# Mutating a nanobody against an ArsR-type protein from Nitrososphaera

An arginine, with its long, positively charged side chain, marks the binding site on the target, an HTH arsR-type domain-containing protein from Nitrososphaera. The site consists mostly of strands and loops, and the binder is a 123-residue nanobody. All structures and binding effects described here are computed, and none has been measured.

Target sequence: MKGTLDSITASSKWIEQTLSSKVRIRILVFLAANRGRAFSRYKISSATNVSAKEVSKHMKILVEAKLVKTVSGGVMLYSFDEGELALLFAEFLRRCVS

Starting nanobody: QVQLVESGGGLVQAGGSLRLSCAASGSSFIIDYSGWYRQAPGKERELVAAIESDGSTNYADSVKGRFTISRDNAKNTVYLQMNSLKPEDTAVYYCNFRVFIPDGGTYRRGDYWGKGTPVTVSS

Predicted structure:
Amino acid sequence: MKGTLDSITASSKWIEQTLSSKVRIRILVFLAANRGRAFSRYKISSATNVSAKEVSKHMKILVEAKLVKTVSGGVMLYSFDEGELALLFAEFLRRCVS
Amino acid sequence: QVQLVESGGGLVQAGGSLRLSCAASGSSFIIDYSGWYRQAPGKERELVAAIESDGSTNYADSVKGRFTISRDNAKNTVYLQMNSLKPEDTAVYYCNFRVFIPDGGTYRRGDYWGKGTPVTVSS
């Protein structure tokens, strides 16, 4: 009982830190919906109507949370992560609309 | 398109060493993941070693301490150093590159496999 409640409380902190911004959620959903593609911050900016500076701030949070990954090749790109957490989150989103 | 060329396979005595190479060539691309897989006759293809874009590596338990994956980003080449080879390492070894390719102002994923290089370890 106590261990299960402590785990849920820890998850609440992660959720509040990661998913507390409407703008950050919009960016995250955009990337999840385009899984298998990678975008520069400028392309994300234009696609989501968020300034490139604000996109960079949100990307730091999402990368740290393991929901977004970076790929470097002379330019910094962002893609929805392919780790277990990110894939579970994408499945959660898919089920929310069905 | 991206073409993968594997080399370095062959016949080797148990306890010996081989170094596999896989070079990616083609149009503009950014490597996200490089890995080595193997498939022995009658078995499923299994991951041997992988290296992510951030440099982190992952190894199958059966090869830890004996095999080392490395890469040369300037040559778009991934290597597998195989030491202390055993007969159970006998398989066809395949390289895999997962890349991002320019596509209409963004990048799309490409997943490419080599044709395979046979490795035989005799006792």
């Amino acid at each position: 009982m106590k261990g299960t409640l402590d785990s849920i409380t820890a998850s609440s902190k992660w959720i509040e830190q990661t998913l507390s911004s409407k703008v950050r959620i919009r960016i995250l959903v955009f990337l999840a919906a385009n899984r298998g593609r990678a975008f520069s911050r400028y392309k994300i900016s234009s696609a989501t109507n968020v300034s490139a500076k604000e996109v960079s701030k949100h990307m730091k949070i999402l990368v740290e949370a393991k929901l977004v990954k970076t790929v470097s090749g002379g330019v910094m790109l962002y893609s929805f992560d392919e780790g277990e957490l990110a894939l579970l989150f994408a499945e959660f989103l898919r089920r929310c609309v069905s | 398109q991206v073409q993968l060329v594997e080399s370095g396979g062959g016949l080797v005595q148990a306890g010996g060493s081989l170094r596999l190479s896989c070079a990616a060539s083609g149009s503009s691309f950014i490597i996200d993941y490089s890995g080595w897989y193997r498939q022995a006759p009658g078995k499923e293809r299994e991951l041997v070693a992988a290296i992510e874009s951030d440099g982190s590596t992952n190894y199958a338990d059966s090869v830890k301490g004996r095999f080392t994956i490395s890469r040369d980003n300037a040559k778009n080449t991934v290597y597998l150093q195989m030491n202390s080879l055993k007969p159970e390492d006998t398989a066809v070894y395949y390289c895999n590159f997962r890349v991002f390719i320019p596509d209409g102002g963004t990048y799309r994923r490409g997943d490419y496999w080599g044709k395979g290089t046979p490795v035989t370890v005799s006792s």

Numbering is sequential along each chain. The nanobody initially meets the target mainly through CDR1 and CDR3. Each trial mutates the working design, the best one so far, which is retained unless the variant improves on it.

## 1. I30E, G105D and T106V

In CDR1, I30 rests on target G73. In CDR3, G105 grazes target K43, while T106 hydrogen-bonds to target R37 and contacts F39 and K43. Introduced together, the mutations are a predicted setback for binding.

E30 hydrogen-bonds to the target's G74 backbone and D105 pairs with its K43. However, V106 has no hydroxyl to offer R37, and binder D103 loses its salt bridge to that arginine. These losses may outweigh the gains.

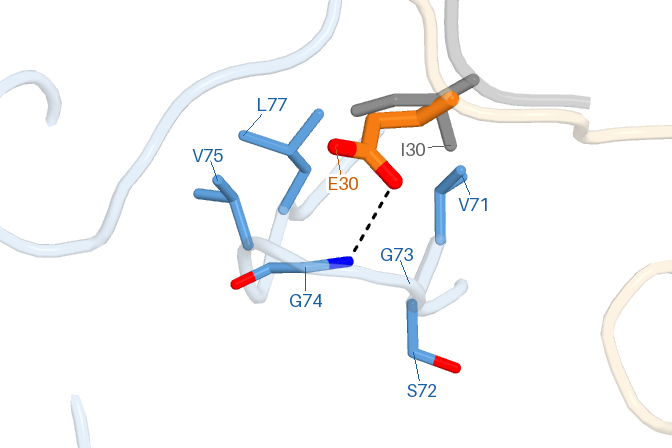
I30E near target G73, G74 and L77, with the old side chain gray, the new one orange and target residues blue. In every panel, a dashed line is a polar contact in that particular model; the text counts only contacts that most of the models share.

## 2. D103S, G104P and G105S

D103 forms a salt bridge with target R37, G104 has no steady contact, and G105 skims target K43. In this variant, the modelled bond with the target is far weaker than in the working design.

No reliable bound arrangement emerges. Removing the charge and two flexible glycines may disrupt the CDR3 turn.

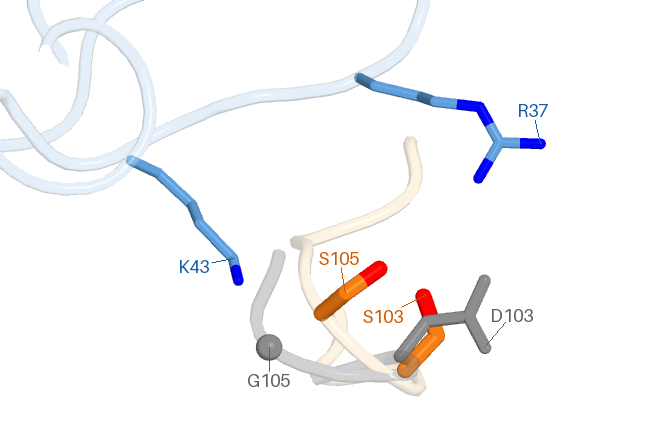
D103S and G105S with target R37 and K43.

## 3. S53N and T57I

In CDR2, S53 brushes target T70 and T57 makes no steady contact. For this variant, we would expect stronger binding than the working design's, and both mutations are carried forward.

N53 lies against target V71 and S72 and hydrogen-bonds to the S72 backbone, which its longer amide side chain can reach. I57 still lacks steady contact, so N53 is the likelier contributor, although it is not tested alone.

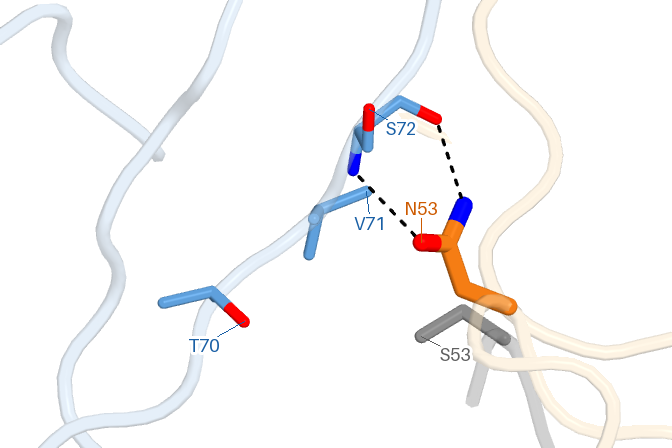
S53N beside target T70, V71 and S72.

## 4. F100Y and R109Y

In CDR3, F100 sits against target R37, A38 and V71. R109 bonds backbone to backbone with target G36 and forms a salt bridge with E82. The pair is a large predicted setback.

Y100 hydrogen-bonds to target K69 and S79 but leaves R37. Y109 keeps the backbone bond without the salt bridge, and binder T106 loses target K43. The new hydrogen bonds apparently cannot compensate.

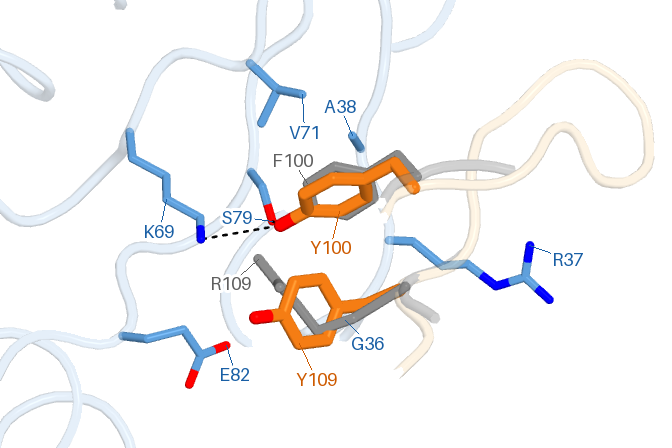
F100Y and R109Y among target G36, R37, K69, S79 and E82.

## 5. N53S, T106D and D111S

N53 bonds to the target's S72 backbone, T106 touches its R37, F39 and K43, and D111 has no steady partner. The computed bond with the target is much weaker than in the working design.

D106 gains a salt bridge with R37 but leaves K43, and neither serine makes steady contact. Losing the CDR2 foothold plausibly contributes.

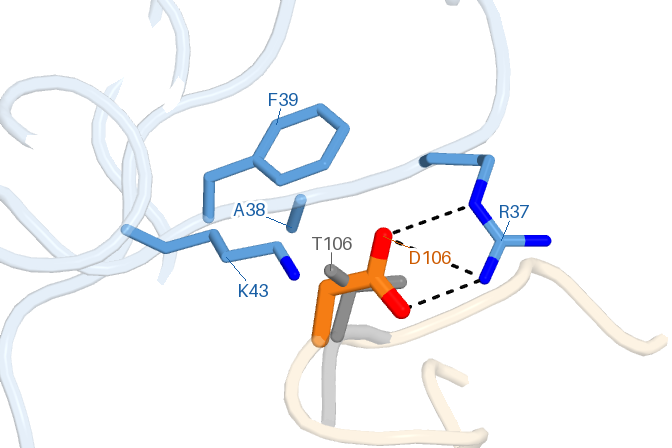
T106D near target R37, F39 and K43.

## 6. D103W, T106I and Y107R

D103 and T106 both bond to target R37. Y107, also in CDR3, pairs with the target's A38 backbone and rests on A38 and L77. We would expect far weaker binding than the working design's.

The complex cannot be placed with confidence. Stripping R37 of polar partners while putting a charge by nonpolar L77 is a possible cause.

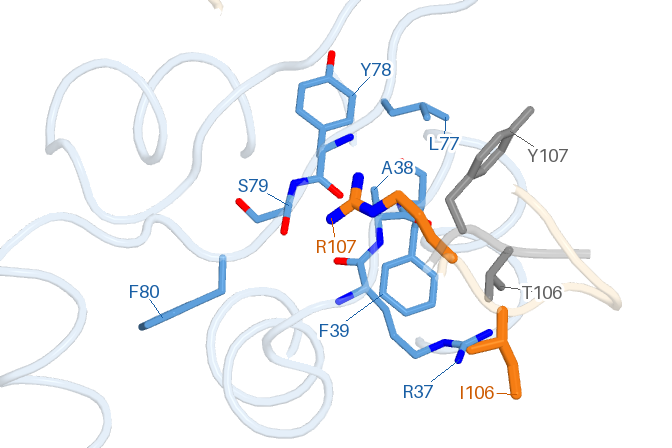
Y107R and T106I, laid onto the earlier design's pose, near target R37, A38, F39 and L77.

## 7. D32Y, D103N and R109H

Binder D32 (CDR1), D103 and R109 form salt bridges with target K69, R37 and E82, respectively. These mutations are a major setback for predicted binding.

No dependable pose results. All the replacements are largely uncharged, suggesting that charge pairing matters collectively.

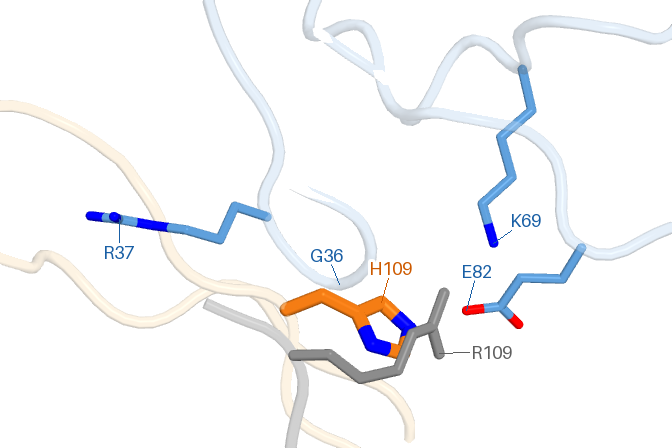
R109H with target G36, K69 and E82.

## 8. I30V, N53Q and D103E

I30 touches target G73, N53 touches V71 and S72, and D103 holds R37 by a salt bridge and a backbone hydrogen bond. The modelled bond with the target is weaker than in the working design.

V30 adds contact with V71. Q53 keeps the hydrogen bond to S72 but no longer packs against it, and E103 retains only the salt bridge. The longer side chains may fit less closely.

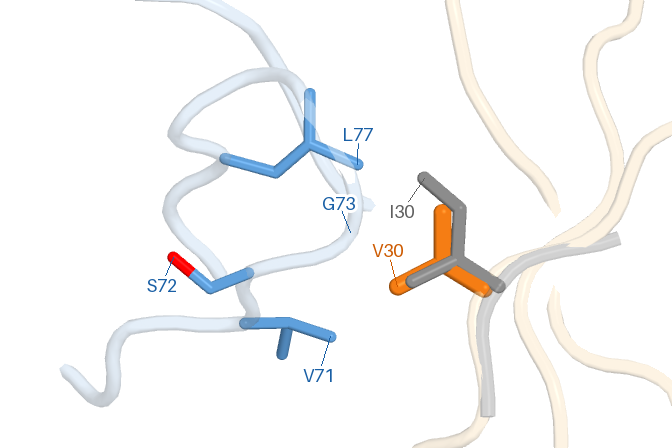
I30V near target V71 and G73.

## 9. I30L and N53E

I30 lies on target G73, and N53 bonds to the target's S72 backbone. Expected binding is much weaker than the working design's.

L30 spreads onto target V71 and L77, but E53 only grazes T70 and S72. A carboxylate cannot donate a hydrogen bond as an amide does, which may explain the lost contact.

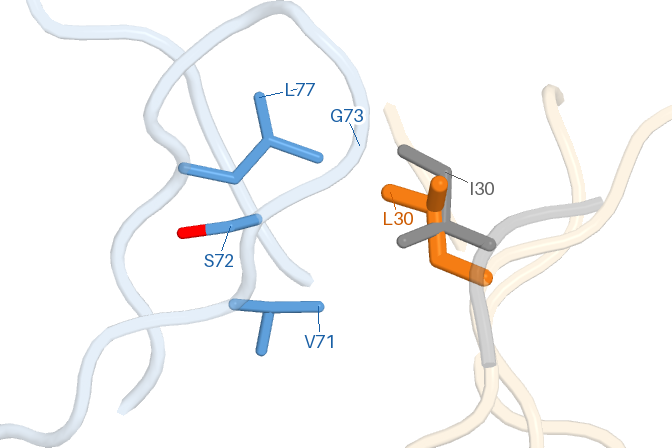
I30L near target V71, G73 and L77.

## 10. I30F and N53F

The same contacts, I30 with target G73 and N53 with target V71 and S72, now face aromatic replacements. Together they are a large predicted setback.

F30 covers target G73, V75 and L77, whereas F53 merely skims K69 and E82. Again, broader nonpolar contact seems not to offset the missing hydrogen bond.

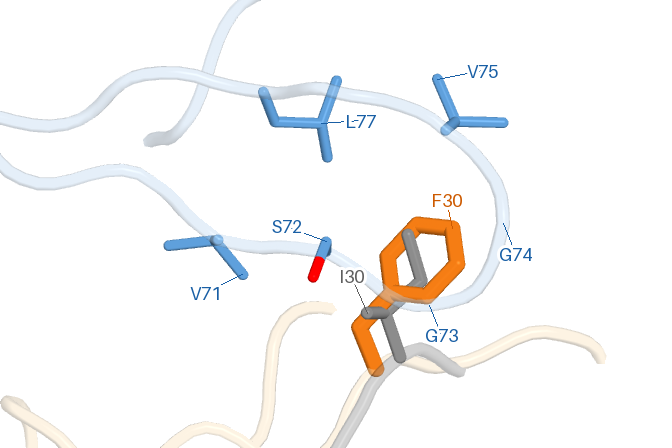
I30F beside target G73, V75 and L77.

## 11. D32T, Y107D and R109K

D32 pairs with target K69, Y107 rests on A38 and L77, and R109 engages G36 and E82. The computed bond with the target is far weaker than in the working design.

The pose is uncertain. Lysine preserves the charge at 109, but losing a salt bridge and exchanging a ring for an acid could unsettle the interface.

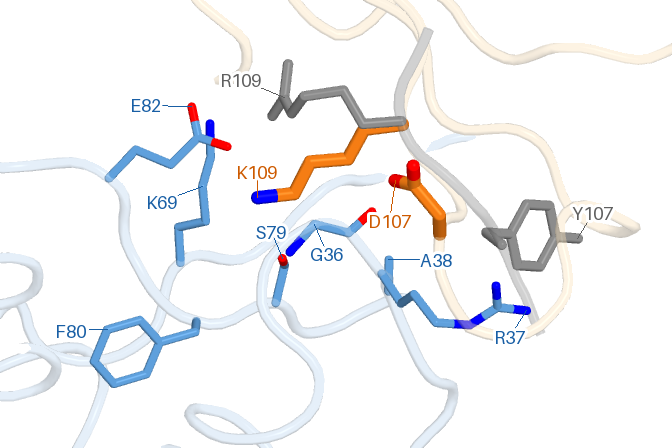
R109K and Y107D, laid onto the earlier design's pose, near target G36, A38 and E82.

## 12. I30H, F100I and Y107M

These binder residues meet a largely nonpolar target patch: I30 at G73, F100 at A38 and V71, and Y107 at A38 and L77. We would expect far weaker binding than the working design's.

No convincing complex forms. Isoleucine and methionine remain hydrophobic, so the shape of the rings may matter, though H30 could also be responsible.

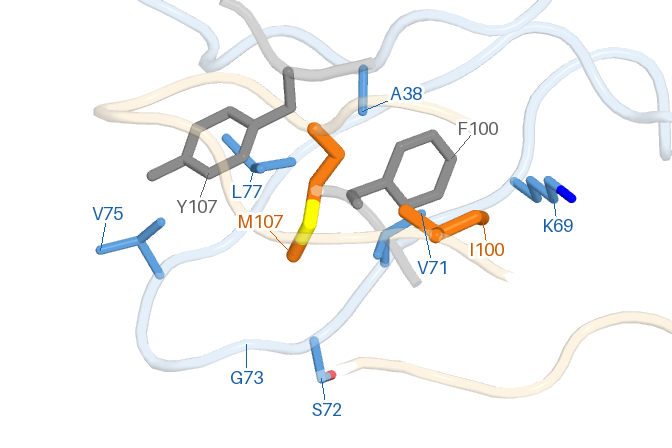
Y107M and F100I near target A38, V71 and L77.

## 13. I30V, D32S and N53A

I30 contacts target G73, D32 pairs with K69, and N53 bonds to S72. The combination is a major predicted setback.

V30 extends to target V71 and S72, and S32 touches V71, but A53 hardly reaches the surface. The lost salt bridge and hydrogen bond probably outweigh this packing.

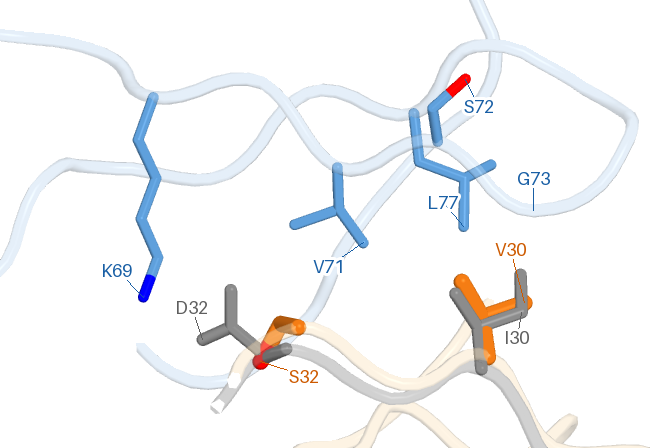
I30V and D32S with target K69, V71, S72 and G73.

## 14. Y33R, S56T and T106S

Y33 (CDR1) and S56 (CDR2) have no steady contacts, while T106 touches target R37, F39 and K43. The modelled bond with the target is stronger than in the working design, and all three mutations are kept.

S106 retains the hydrogen bond to R37 and the F39 contact, but leaves K43. R33 and T56 make no steady contact, yet binder R98 gains a salt bridge with target E82. The benefit may therefore be indirect.

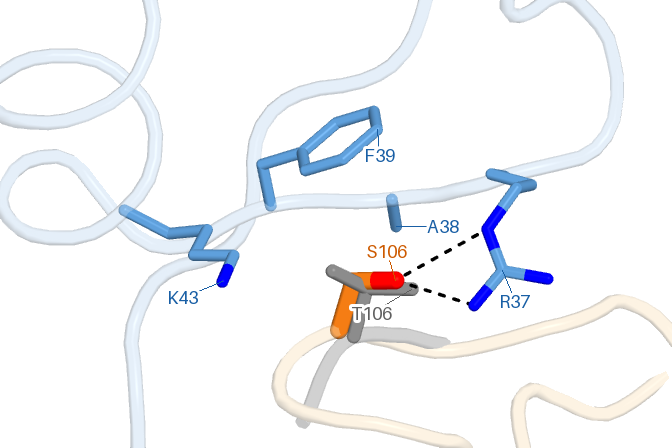
T106S beside target R37, F39 and K43.

## 15. N53A, R98N and Y107H

N53 bonds to target S72, R98 in CDR3 pairs with E82 close to like-charged K69, and Y107 covers A38 and L77. Expected binding is much weaker than the working design's.

A53 and N98 give up their polar contacts. H107 keeps its backbone bond and L77 contact but stops packing on A38. Any of these losses could contribute.

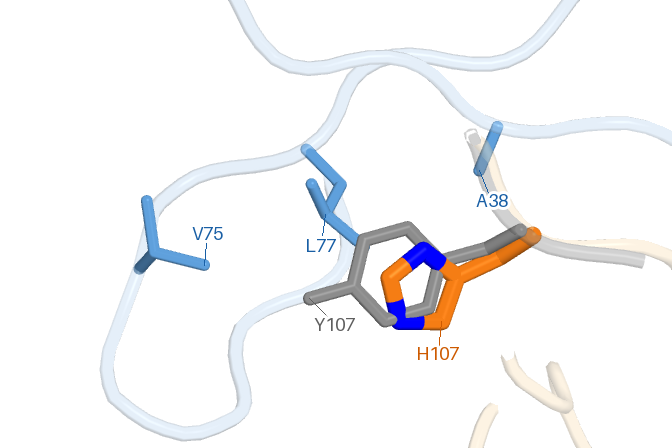
Y107H near target A38 and L77.

## 16. R108L, G110V and D111E

In CDR3, R108 brushes target G36 and R37, while G110 and D111 have no steady partners. These mutations are a predicted improvement and join the working design.

L108 settles against R37, plausibly replacing charge repulsion with nonpolar packing. V110 and E111 make no steady contact, although they might influence the loop's shape.

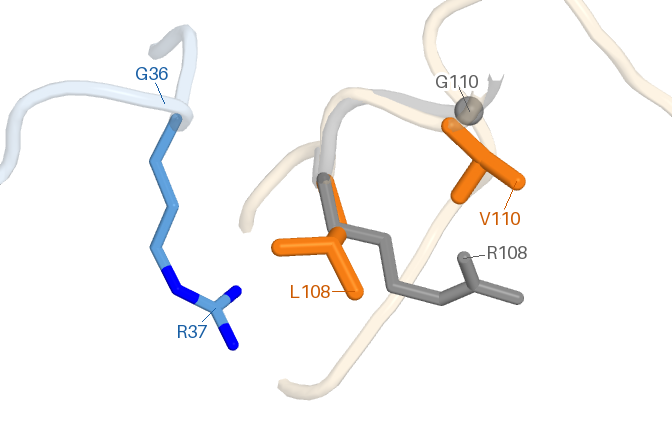
R108L and G110V with target G36 and R37.

## 17. N53M and R109N

N53 engages target V71 and S72, and R109 engages target G36 and E82. The computed bond with the target is far weaker than in the working design.

M53 keeps only V71 and N109 only G36. Binder I30 shifts from target L77 to V71 and S72, and Y107 stops packing on A38. The lost hydrogen bond and salt bridge are likely causes.

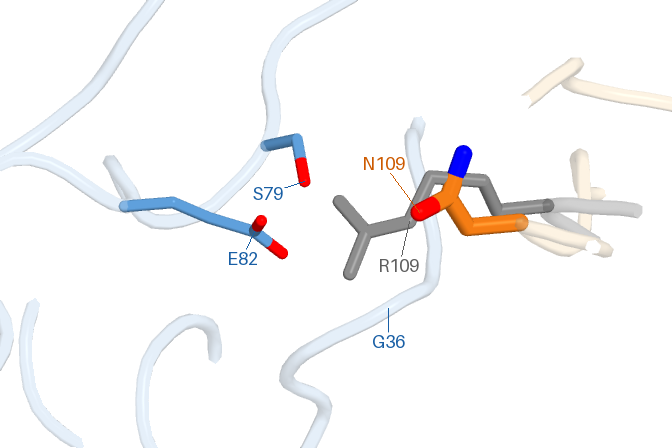
R109N near target G36 and E82.

## 18. D32Q and Y107F

D32 pairs with target K69 near like-charged E82, and Y107 lies on target A38 and L77. We would expect weaker binding than the working design's.

F107 preserves the tyrosine's contacts, and binder R109 gains packing on E82. Q32 touches V71 but forms no salt bridge, making it the likelier cause.

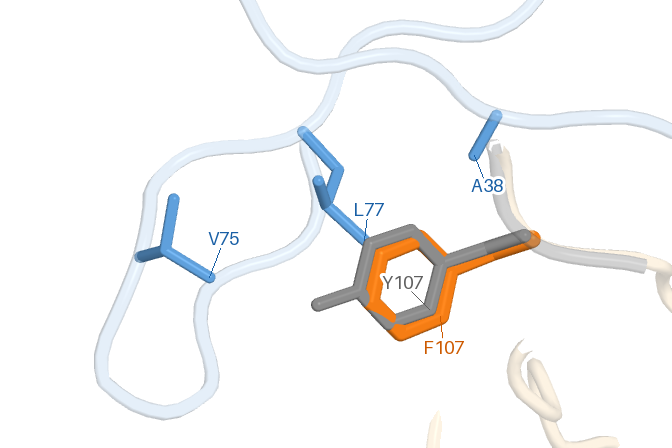
Y107F beside target A38 and L77.

## The resulting design and the target's preferences

The best design comes from trial 16 and carries Y33R, S53N, S56T, T57I, T106S, R108L, G110V and D111E. Its interface is confidently modelled, and its predicted binding is far better than the starting nanobody's.

Final nanobody: QVQLVESGGGLVQAGGSLRLSCAASGSSFIIDRSGWYRQAPGKERELVAAIENDGTINYADSVKGRFTISRDNAKNTVYLQMNSLKPEDTAVYYCNFRVFIPDGGSYLRVEYWGKGTPVTVSS

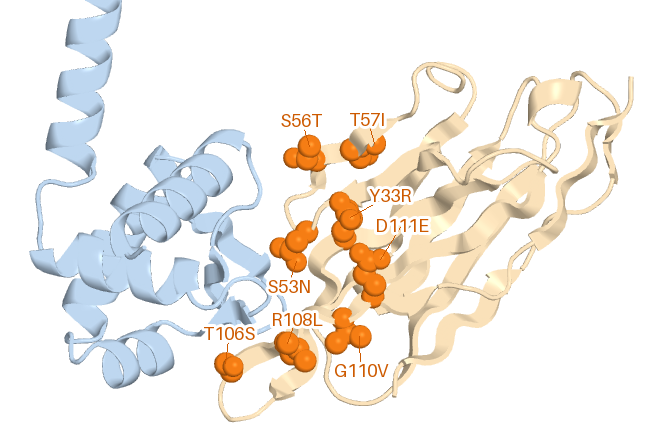
The final complex, with the target pale blue, the binder pale orange and side chains that differ from the start as orange spheres.

Because mutations come in groups, individual preferences remain inferences. Around target R37, the predictions favor an aspartate at binder position 103, a small hydroxyl side chain at 106 and a leucine at 108. They also favor an aspartate at 32 for target K69, arginines at 98 and 109 for target E82, and an asparagine at 53 for the target's S72 backbone. Binder I30, F100 and Y107 cover the nonpolar patch around target A38, V71, G73 and L77, while the backbones of 107 and 109 pair with target A38 and G36.

The predictions disfavor neutralizing these salt bridges, removing the aromatic rings, or giving up the hydrogen bond at 53 in exchange for more packing at 30.